# Design review: a minibinder against a Bro-N domain-containing protein

The target is a Bro-N domain-containing protein from unclassified Okeania.

Target sequence: MENLMSLELIEYQDREWYKAKDIIKLLSLSENNVSNILGKYIPEKYKVLYHNGTVEFWVLDKLGIGYLLLESLAEVAINIKTQLIYETIPFIIVDDFYELGVNLPEFDGNTWYKAKGCIEKLDYAVNNVTNIVSRYVETENKQKYFDGNKEYWLLNQIGLAKLILQSKSAYSIKVKDNLCQNYIPELIENVLL

Starting binder: MPKATTPREILRAYVVVKFTGDPADLAQLEADLEEVLGEVDPAQRPGLAAFLQGQLAYVRAAR

Computed backbone of the complex, before any changes:
Amino acid sequence: MENLMSLELIEYQDREWYKAKDIIKLLSLSENNVSNILGKYIPEKYKVLYHNGTVEFWVLDKLGIGYLLLESLAEVAINIKTQLIYETIPFIIVDDFYELGVNLPEFDGNTWYKAKGCIEKLDYAVNNVTNIVSRYVETENKQKYFDGNKEYWLLNQIGLAKLILQSKSAYSIKVKDNLCQNYIPELIENVLL
Amino acid sequence: MPKATTPREILRAYVVVKFTGDPADLAQLEADLEEVLGEVDPAQRPGLAAFLQGQLAYVRAAR
Repeated sequence: MENLMSLELIEYQDREWYKAKDIIKLLSLSENNVSNILGKYIPEKYKVLYHNGTVEFWVLDKLGIGYLLLESLAEVAINIKTQLIYETIPFIIVDDFYELGVNLPEFDGNTWYKAKGCIEKLDYAVNNVTNIVSRYVETENKQKYFDGNKEYWLLNQIGLAKLILQSKSAYSIKVKDNLCQNYIPELIENVLL
Repeated sequence: MPKATTPREILRAYVVVKFTGDPADLAQLEADLEEVLGEVDPAQRPGLAAFLQGQLAYVRAAR
């Protein structure tokens, strides 16, 4: 990412903003559909339509930048997302999902959670566990588990982190807000140096 | 491998050790895990404590 600090800060409605088109360009997203991109990926409170009587354009704040970064395929965005998935998200959610943990007979270095409960916390349809796990979780991050009576899906802390990033639930928004406020800005600075 | 002194640093070190498998890194990680785990209050952070305890058990078994 070139340098976020070099972009113009726009003060508007007692908040600081960046021009959305500049951020979309830095993150290698399509510049042809700014409004559509912002509508698809950014919660309403992190964006606003700026106008001063002469010009009109979308602006977004630092959290909005984080939300766009999570959707970017630029190399810097992929590197940051990898760190979030492997190092950050597992740590910040571990107590929230503790009750869904399953003790396997042999510890394999991962924490495994009941997938149905995770999916329920993330507001996915619980009758679609197999489809959701198949669509969003790689083979190494999921397994079928037989408890002696019933077979059900587990996912590890990495699979859960990826599922959270795909989710639009209230919980995942809270996690993403935390990432955008407290982690992504520092990671952007470290990766660009 | 640098000494890990916080739970977040332990998570980072664990990823590195799992990738490299270096015995010296495993020994360093075990020592760091023991120190960091001793600083976690399991009544306040039960999920974190359980996670770190599992990582410590894994590292001990891998040595």

All structures and binding outcomes described here were predicted by computation, not measured.

1. Engineered into the starting design, Pro7 to Arg, Arg45 to Ile and Leu48 to Ile loosened predicted binding. Pro7 in helix 1 and Leu48 in helix 3 had rested against the target's Phe91, while the loop residue Arg45 had formed a salt bridge with its Asp95. Isoleucine cannot supply that charge, but the variant had no reliable placement to show which substitution mattered.

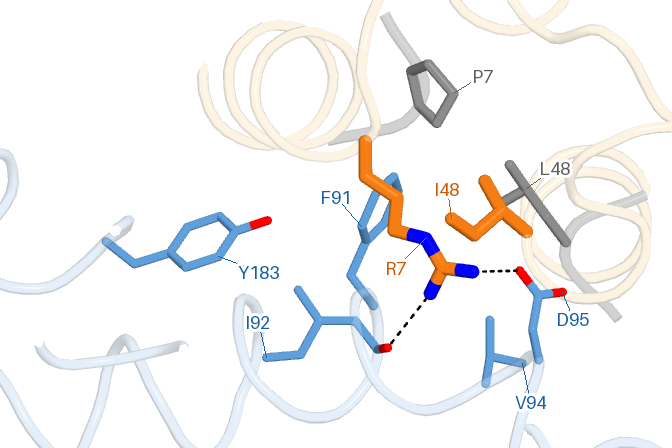
Leu48 to Ile and Pro7 to Arg near the target's Phe91, Asp95 and Tyr183, with old side chains in gray, new ones in orange and target residues in blue. Here and below, any dashes link polar atoms that lie close in one sampled model; the description keeps to bonds found in a majority of the models.

2. In the presence of Arg45 to Gln and Leu48 to Ile, modelled binding appeared diminished, and the binder's position was again uncertain. Glutamine can hydrogen bond but cannot form a salt bridge with the target's Asp95. Isoleucine branches nearer the backbone than leucine and may have fitted less well against the target's Phe91.

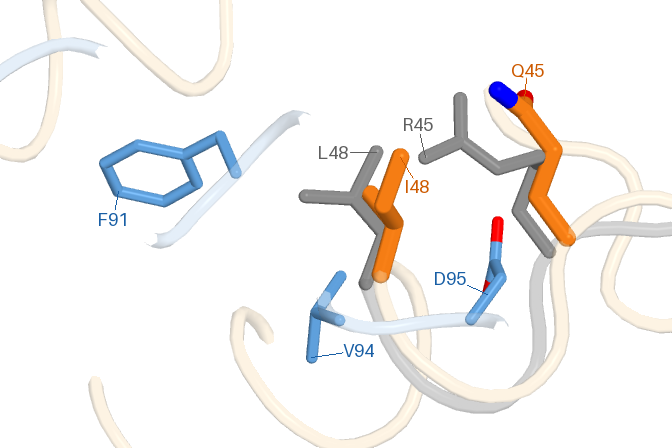
Leu48 to Ile and Arg45 to Gln beside the target's Phe91, Val94 and Asp95.

3. Arg12 to Tyr, Tyr14 to Phe and Gln55 to Asn left the design a weaker predicted binder. Arg12 in helix 1 had paired with the target's Glu87, and Tyr14 had only grazed its Gly109. Gln55 in helix 3 had hydrogen bonded to that glycine's backbone, which the shorter asparagine might not reach. No dependable complex emerged to settle the cause.

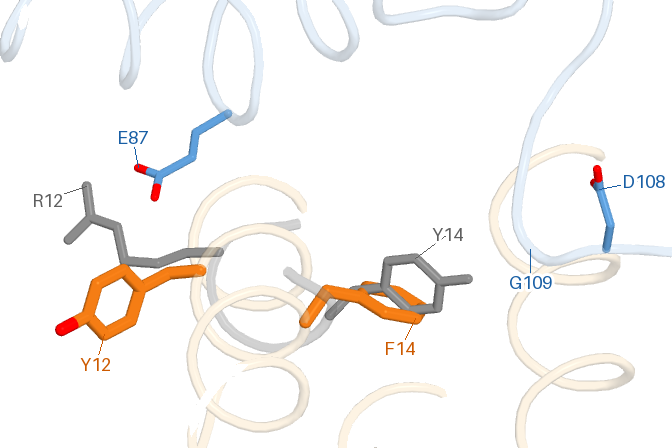
Tyr14 to Phe and Arg12 to Tyr, laid onto the earlier pose near the target's Glu87, Asp108 and Gly109.

4. The computed effect of Arg12 to Ile, Arg45 to Glu and Tyr58 to Arg was detrimental, with no clear binding mode. The substitutions removed the charges that had paired with the target's Glu87 and Asp95, and the helix 3 ring that had covered its Phe107 to Gly109 loop. An acid at position 45 would also be expected to repel Asp95.

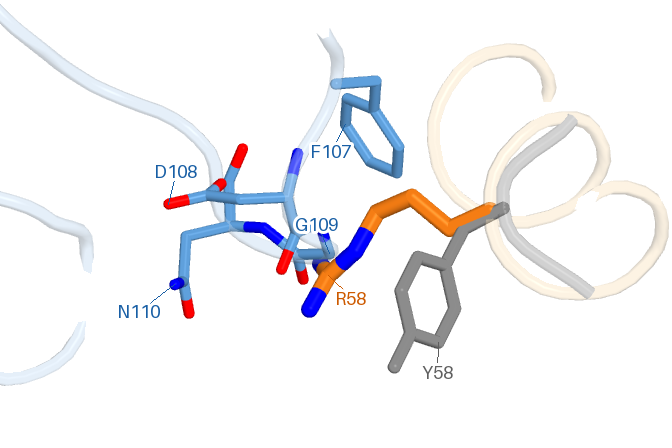
Tyr58 to Arg, laid onto the earlier pose beside the target's Phe107 through Asn110.

5. When introduced together, Leu11 to His and Phe51 to Lys had little effect on predicted binding, although the binder shifted. Leu11 in helix 1 had touched the target's Phe91; histidine kept that contact, reached Glu87 and Tyr183, and hydrogen bonded to Thr88. Lys51 in helix 3 lay against the target's Phe91 as well as Val94, which Phe51 had touched. The binder's Arg12 traded Glu87 for Glu186 and its Arg8 engaged Asn182, but Pro7 left Phe91 and Gln55 lost its hydrogen bond. Gains and losses seemingly cancelled, and the starting design was retained.

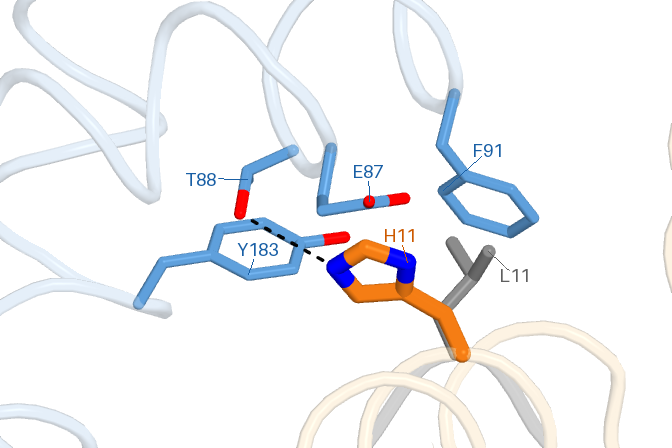
Leu11 to His near the target's Glu87, Thr88, Phe91 and Tyr183, with the old binder laid onto the new pose.

6. Built into the starting design, Leu48 to Val and Gly54 to Ala loosened modelled binding and left the placement unresolved. Valine is shorter than leucine and may have covered less of the target's Phe91. Gly54 in helix 3 had only brushed the target's Phe107, and the effect of adding a methyl group there could not be separated.

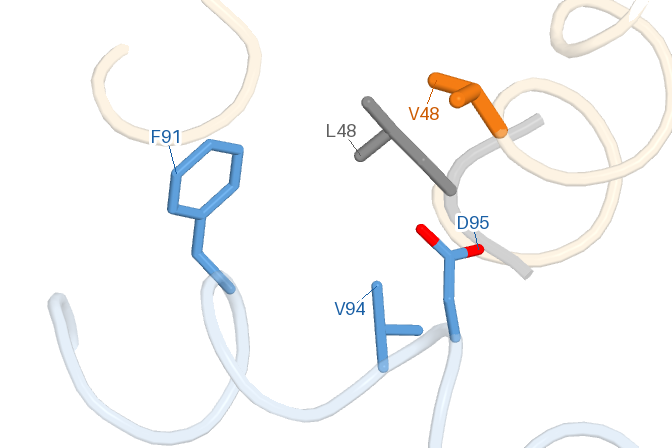
Leu48 to Val, laid onto the earlier pose beside the target's Phe91, Val94 and Asp95.

7. With Leu11 to Met, Pro46 to Phe and Leu48 to Met, predicted binding appeared diminished, and no trustworthy arrangement was found. Both leucines had leaned on the target's Phe91, and Pro46, early in helix 3, on its Tyr98. The replacements were all hydrophobic, suggesting that shape or rigidity also mattered.

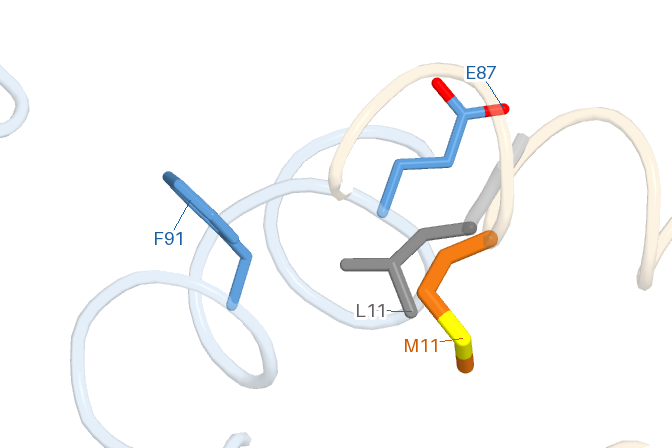
Leu11 to Met, laid onto the earlier pose near the target's Glu87 and Phe91.

8. Arg12 to Leu, Tyr14 to Arg and Tyr58 to Phe left the design about as good a binder in the prediction, and were not kept. Leu12 touched the target's Glu87 without a salt bridge, Arg14 grazed Gly109 as tyrosine had, and the binder's Arg8 lost contact with Tyr183. Phe58 covered the same target loop as Tyr58. Neither the Arg12 charge nor the Tyr58 hydroxyl seemed essential.

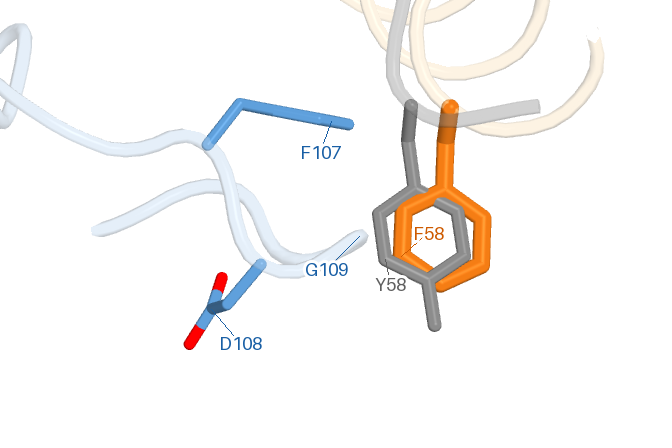
Tyr58 to Phe against the target's Phe107, Asp108 and Gly109.

9. The modelled effect of Leu48 to Phe and Tyr58 to Phe was detrimental, and the docking was unreliable. Because Phe58 had been tolerated in variant 8, suspicion fell on position 48. Larger, smaller and differently shaped replacements had all accompanied losses, suggesting that leucine fitted closely against the target's Phe91 while its backbone bonded to Asp95.

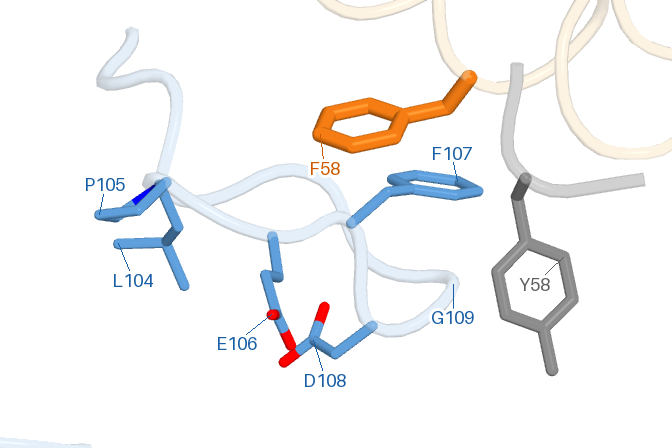
Tyr58 to Phe beside the target's Leu104 through Gly109.

10. When introduced into helix 1, Val15 to Ile and Lys18 to His impaired predicted binding. Neither original residue had touched the target consistently, and the variant could not be placed with confidence, so the contacts offered no explanation.

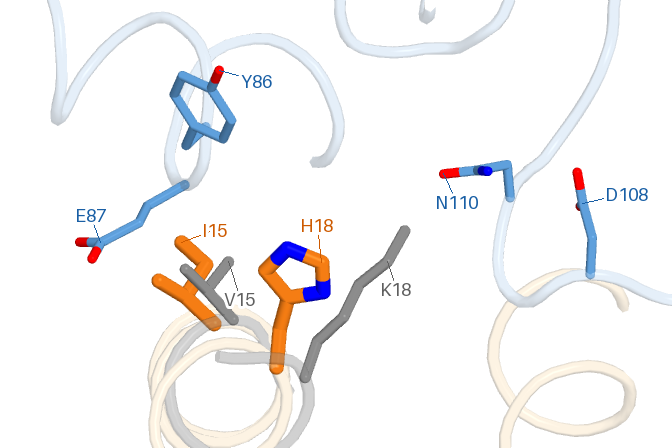
Lys18 to His and Val15 to Ile, laid onto the earlier pose near the target's Tyr86, Glu87, Asp108 and Asn110.

11. Engineered into the starting design, Leu11 to His, Gly54 to Gln and Gln55 to Met greatly tightened predicted binding, making this the best design so far. His11 kept the contact with the target's Phe91. Gln54 lay against its Phe107, which glycine had scarcely reached, and Met55 gave up the Gly109 hydrogen bond to settle on the same ring. The binder's Lys18 gained a hydrogen bond to the Asp108 backbone, while Tyr58 lost contact with Phe107. Better burial of that ring by long side chains plausibly helped, though no substitution was tested alone.

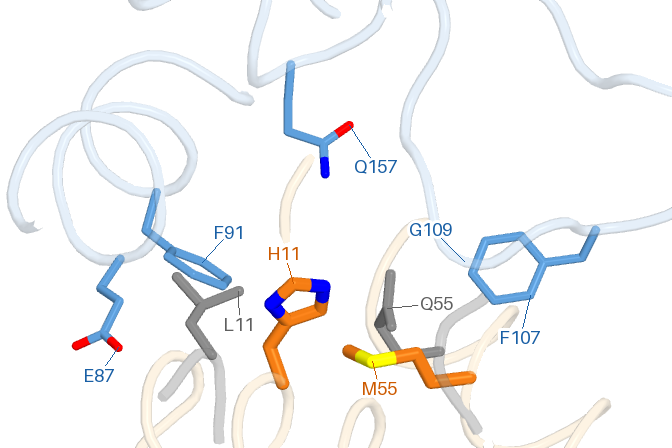
Leu11 to His and Gln55 to Met near the target's Glu87, Phe91, Phe107, Gly109 and Gln157.

12. In the presence of Val15 to Ile and Ala24 to Asp, computed binding appeared enhanced over variant 11, and both were carried forward. Neither position 15 nor position 24, in helix 2, contacted the target steadily before or after. Isoleucine favors helices more than valine and might have steadied the fold, but it had also been present in the weaker variant 10, so the gain remained unexplained.

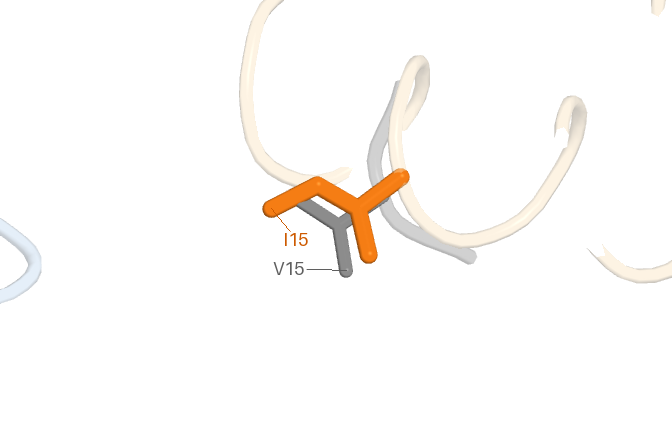
Val15 to Ile, with no target residue close enough to be drawn.

13. Lys18 to Arg, Gly47 to Ala and Gln54 to Arg left the design a much weaker predicted binder than variant 12, and it moved on the target. Position 18 left the edge of the target's Phe107 to Gly109 loop for a salt bridge with Glu87. Ala47 in helix 3 touched Val94 but lacked glycine's backbone hydrogen bond to Asp95. Arg54 abandoned Phe107 for Gly109 and Gln157. The binder's Phe19 found Leu187, Asn190 and Val191, while Arg8 lost Phe91, Arg12 lost Glu87 and Tyr14 lost Gly109. The new contacts apparently could not replace the old anchors.

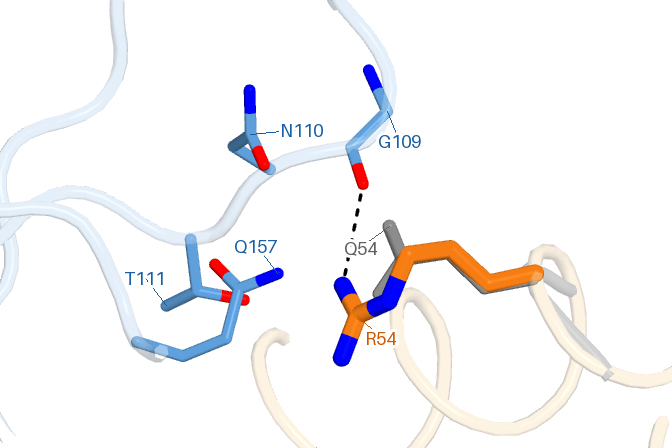
Gln54 to Arg near the target's Gly109, Asn110, Thr111 and Gln157, with the old binder laid onto the new pose.

14. The predicted effect of Tyr14 to Phe, Lys18 to His and Gly47 to Arg on variant 12 was strongly detrimental, leaving no credible pose. Tyr14 had rested on the target's Phe107 and Gly109, with Lys18 skimming the same loop. Both replacements of Gly47 had now accompanied large losses, suggesting that a side chain there obstructed the backbone's approach to the target's Asp95. His18, shared with variant 10, was also suspect.

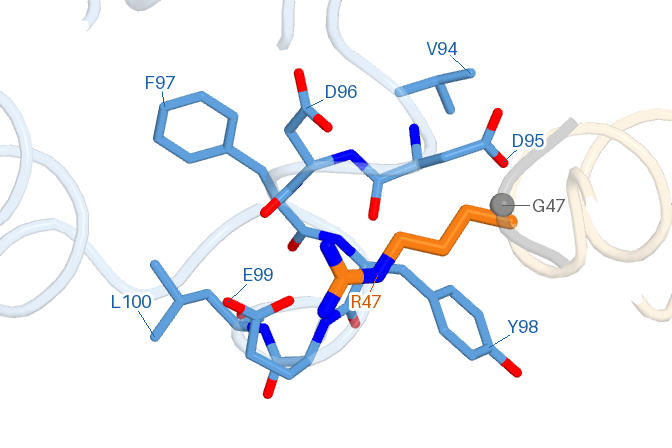
Gly47 to Arg, laid onto the earlier pose beside the target's Val94 through Leu100.

15. When introduced into variant 12, Arg12 to Ala, Tyr14 to Phe and Lys18 to Gln improved predicted binding, and all were kept. Ala12 gave up the salt bridge with the target's Glu87. Phe14 held tyrosine's contacts with Phe107 and Gly109, making it an unlikely sole cause of the losses in variants 3 and 14. Gln18 hydrogen bonded to the Asp108 backbone, which lysine had only skimmed in variant 12, and the binder's Gln54 gained a hydrogen bond to Asn103. These amide bonds may have outweighed the lost ion pair.

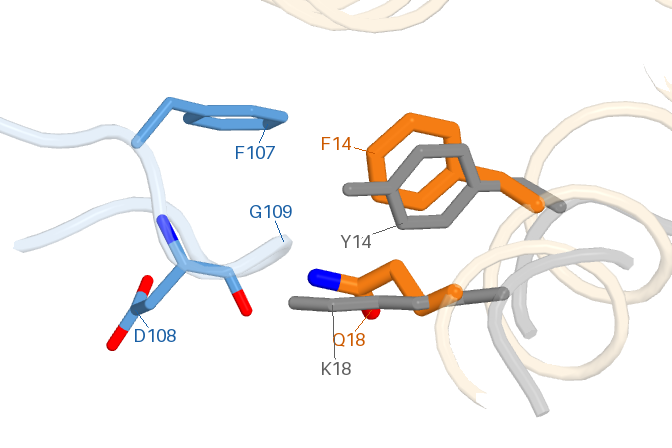
Tyr14 to Phe and Lys18 to Gln beside the target's Phe107, Asp108 and Gly109.

Variant 15, which included the substitutions from variants 11 and 12, was the best overall. It had a confidently modelled interface and far better predicted binding than the starting design.

Final binder: MPKATTPREIHAAFIVVQFTGDPDDLAQLEADLEEVLGEVDPAQRPGLAAFLQQMLAYVRAAR

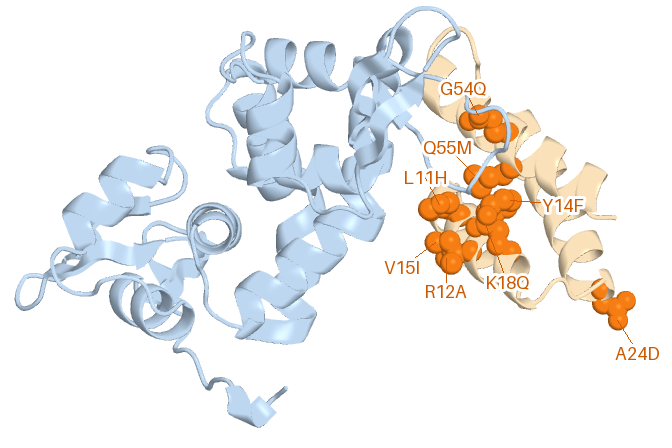
The whole final complex, with the target in pale blue, the binder in pale orange and side chains that differ from the start as orange spheres.

The predictions favored a binder that covered the target's Phe91 and Phe107 and anchored helix 3 at its Asp95. Around Phe91, they favored the binder's Pro7, His11, Leu48 and aromatic Phe51, with Arg8 also pairing with the target's Glu87. Asp95 was best served by a positive Arg45 and the backbones of Gly47 and Leu48, while compact Pro46 and Ala50 met the target's Tyr98. Around Phe107, the preferred side chains were uncharged: rings at binder positions 14, 51 and 58, methionine at 55, and glutamines at 18 and 54 to bond with the target's Asp108 backbone and Asn103. The Arg12 salt bridge was dispensable. The predictions disfavored replacing Arg45 or Leu48, adding a side chain at 47, or placing histidine at 18, although each was tested only alongside other substitutions.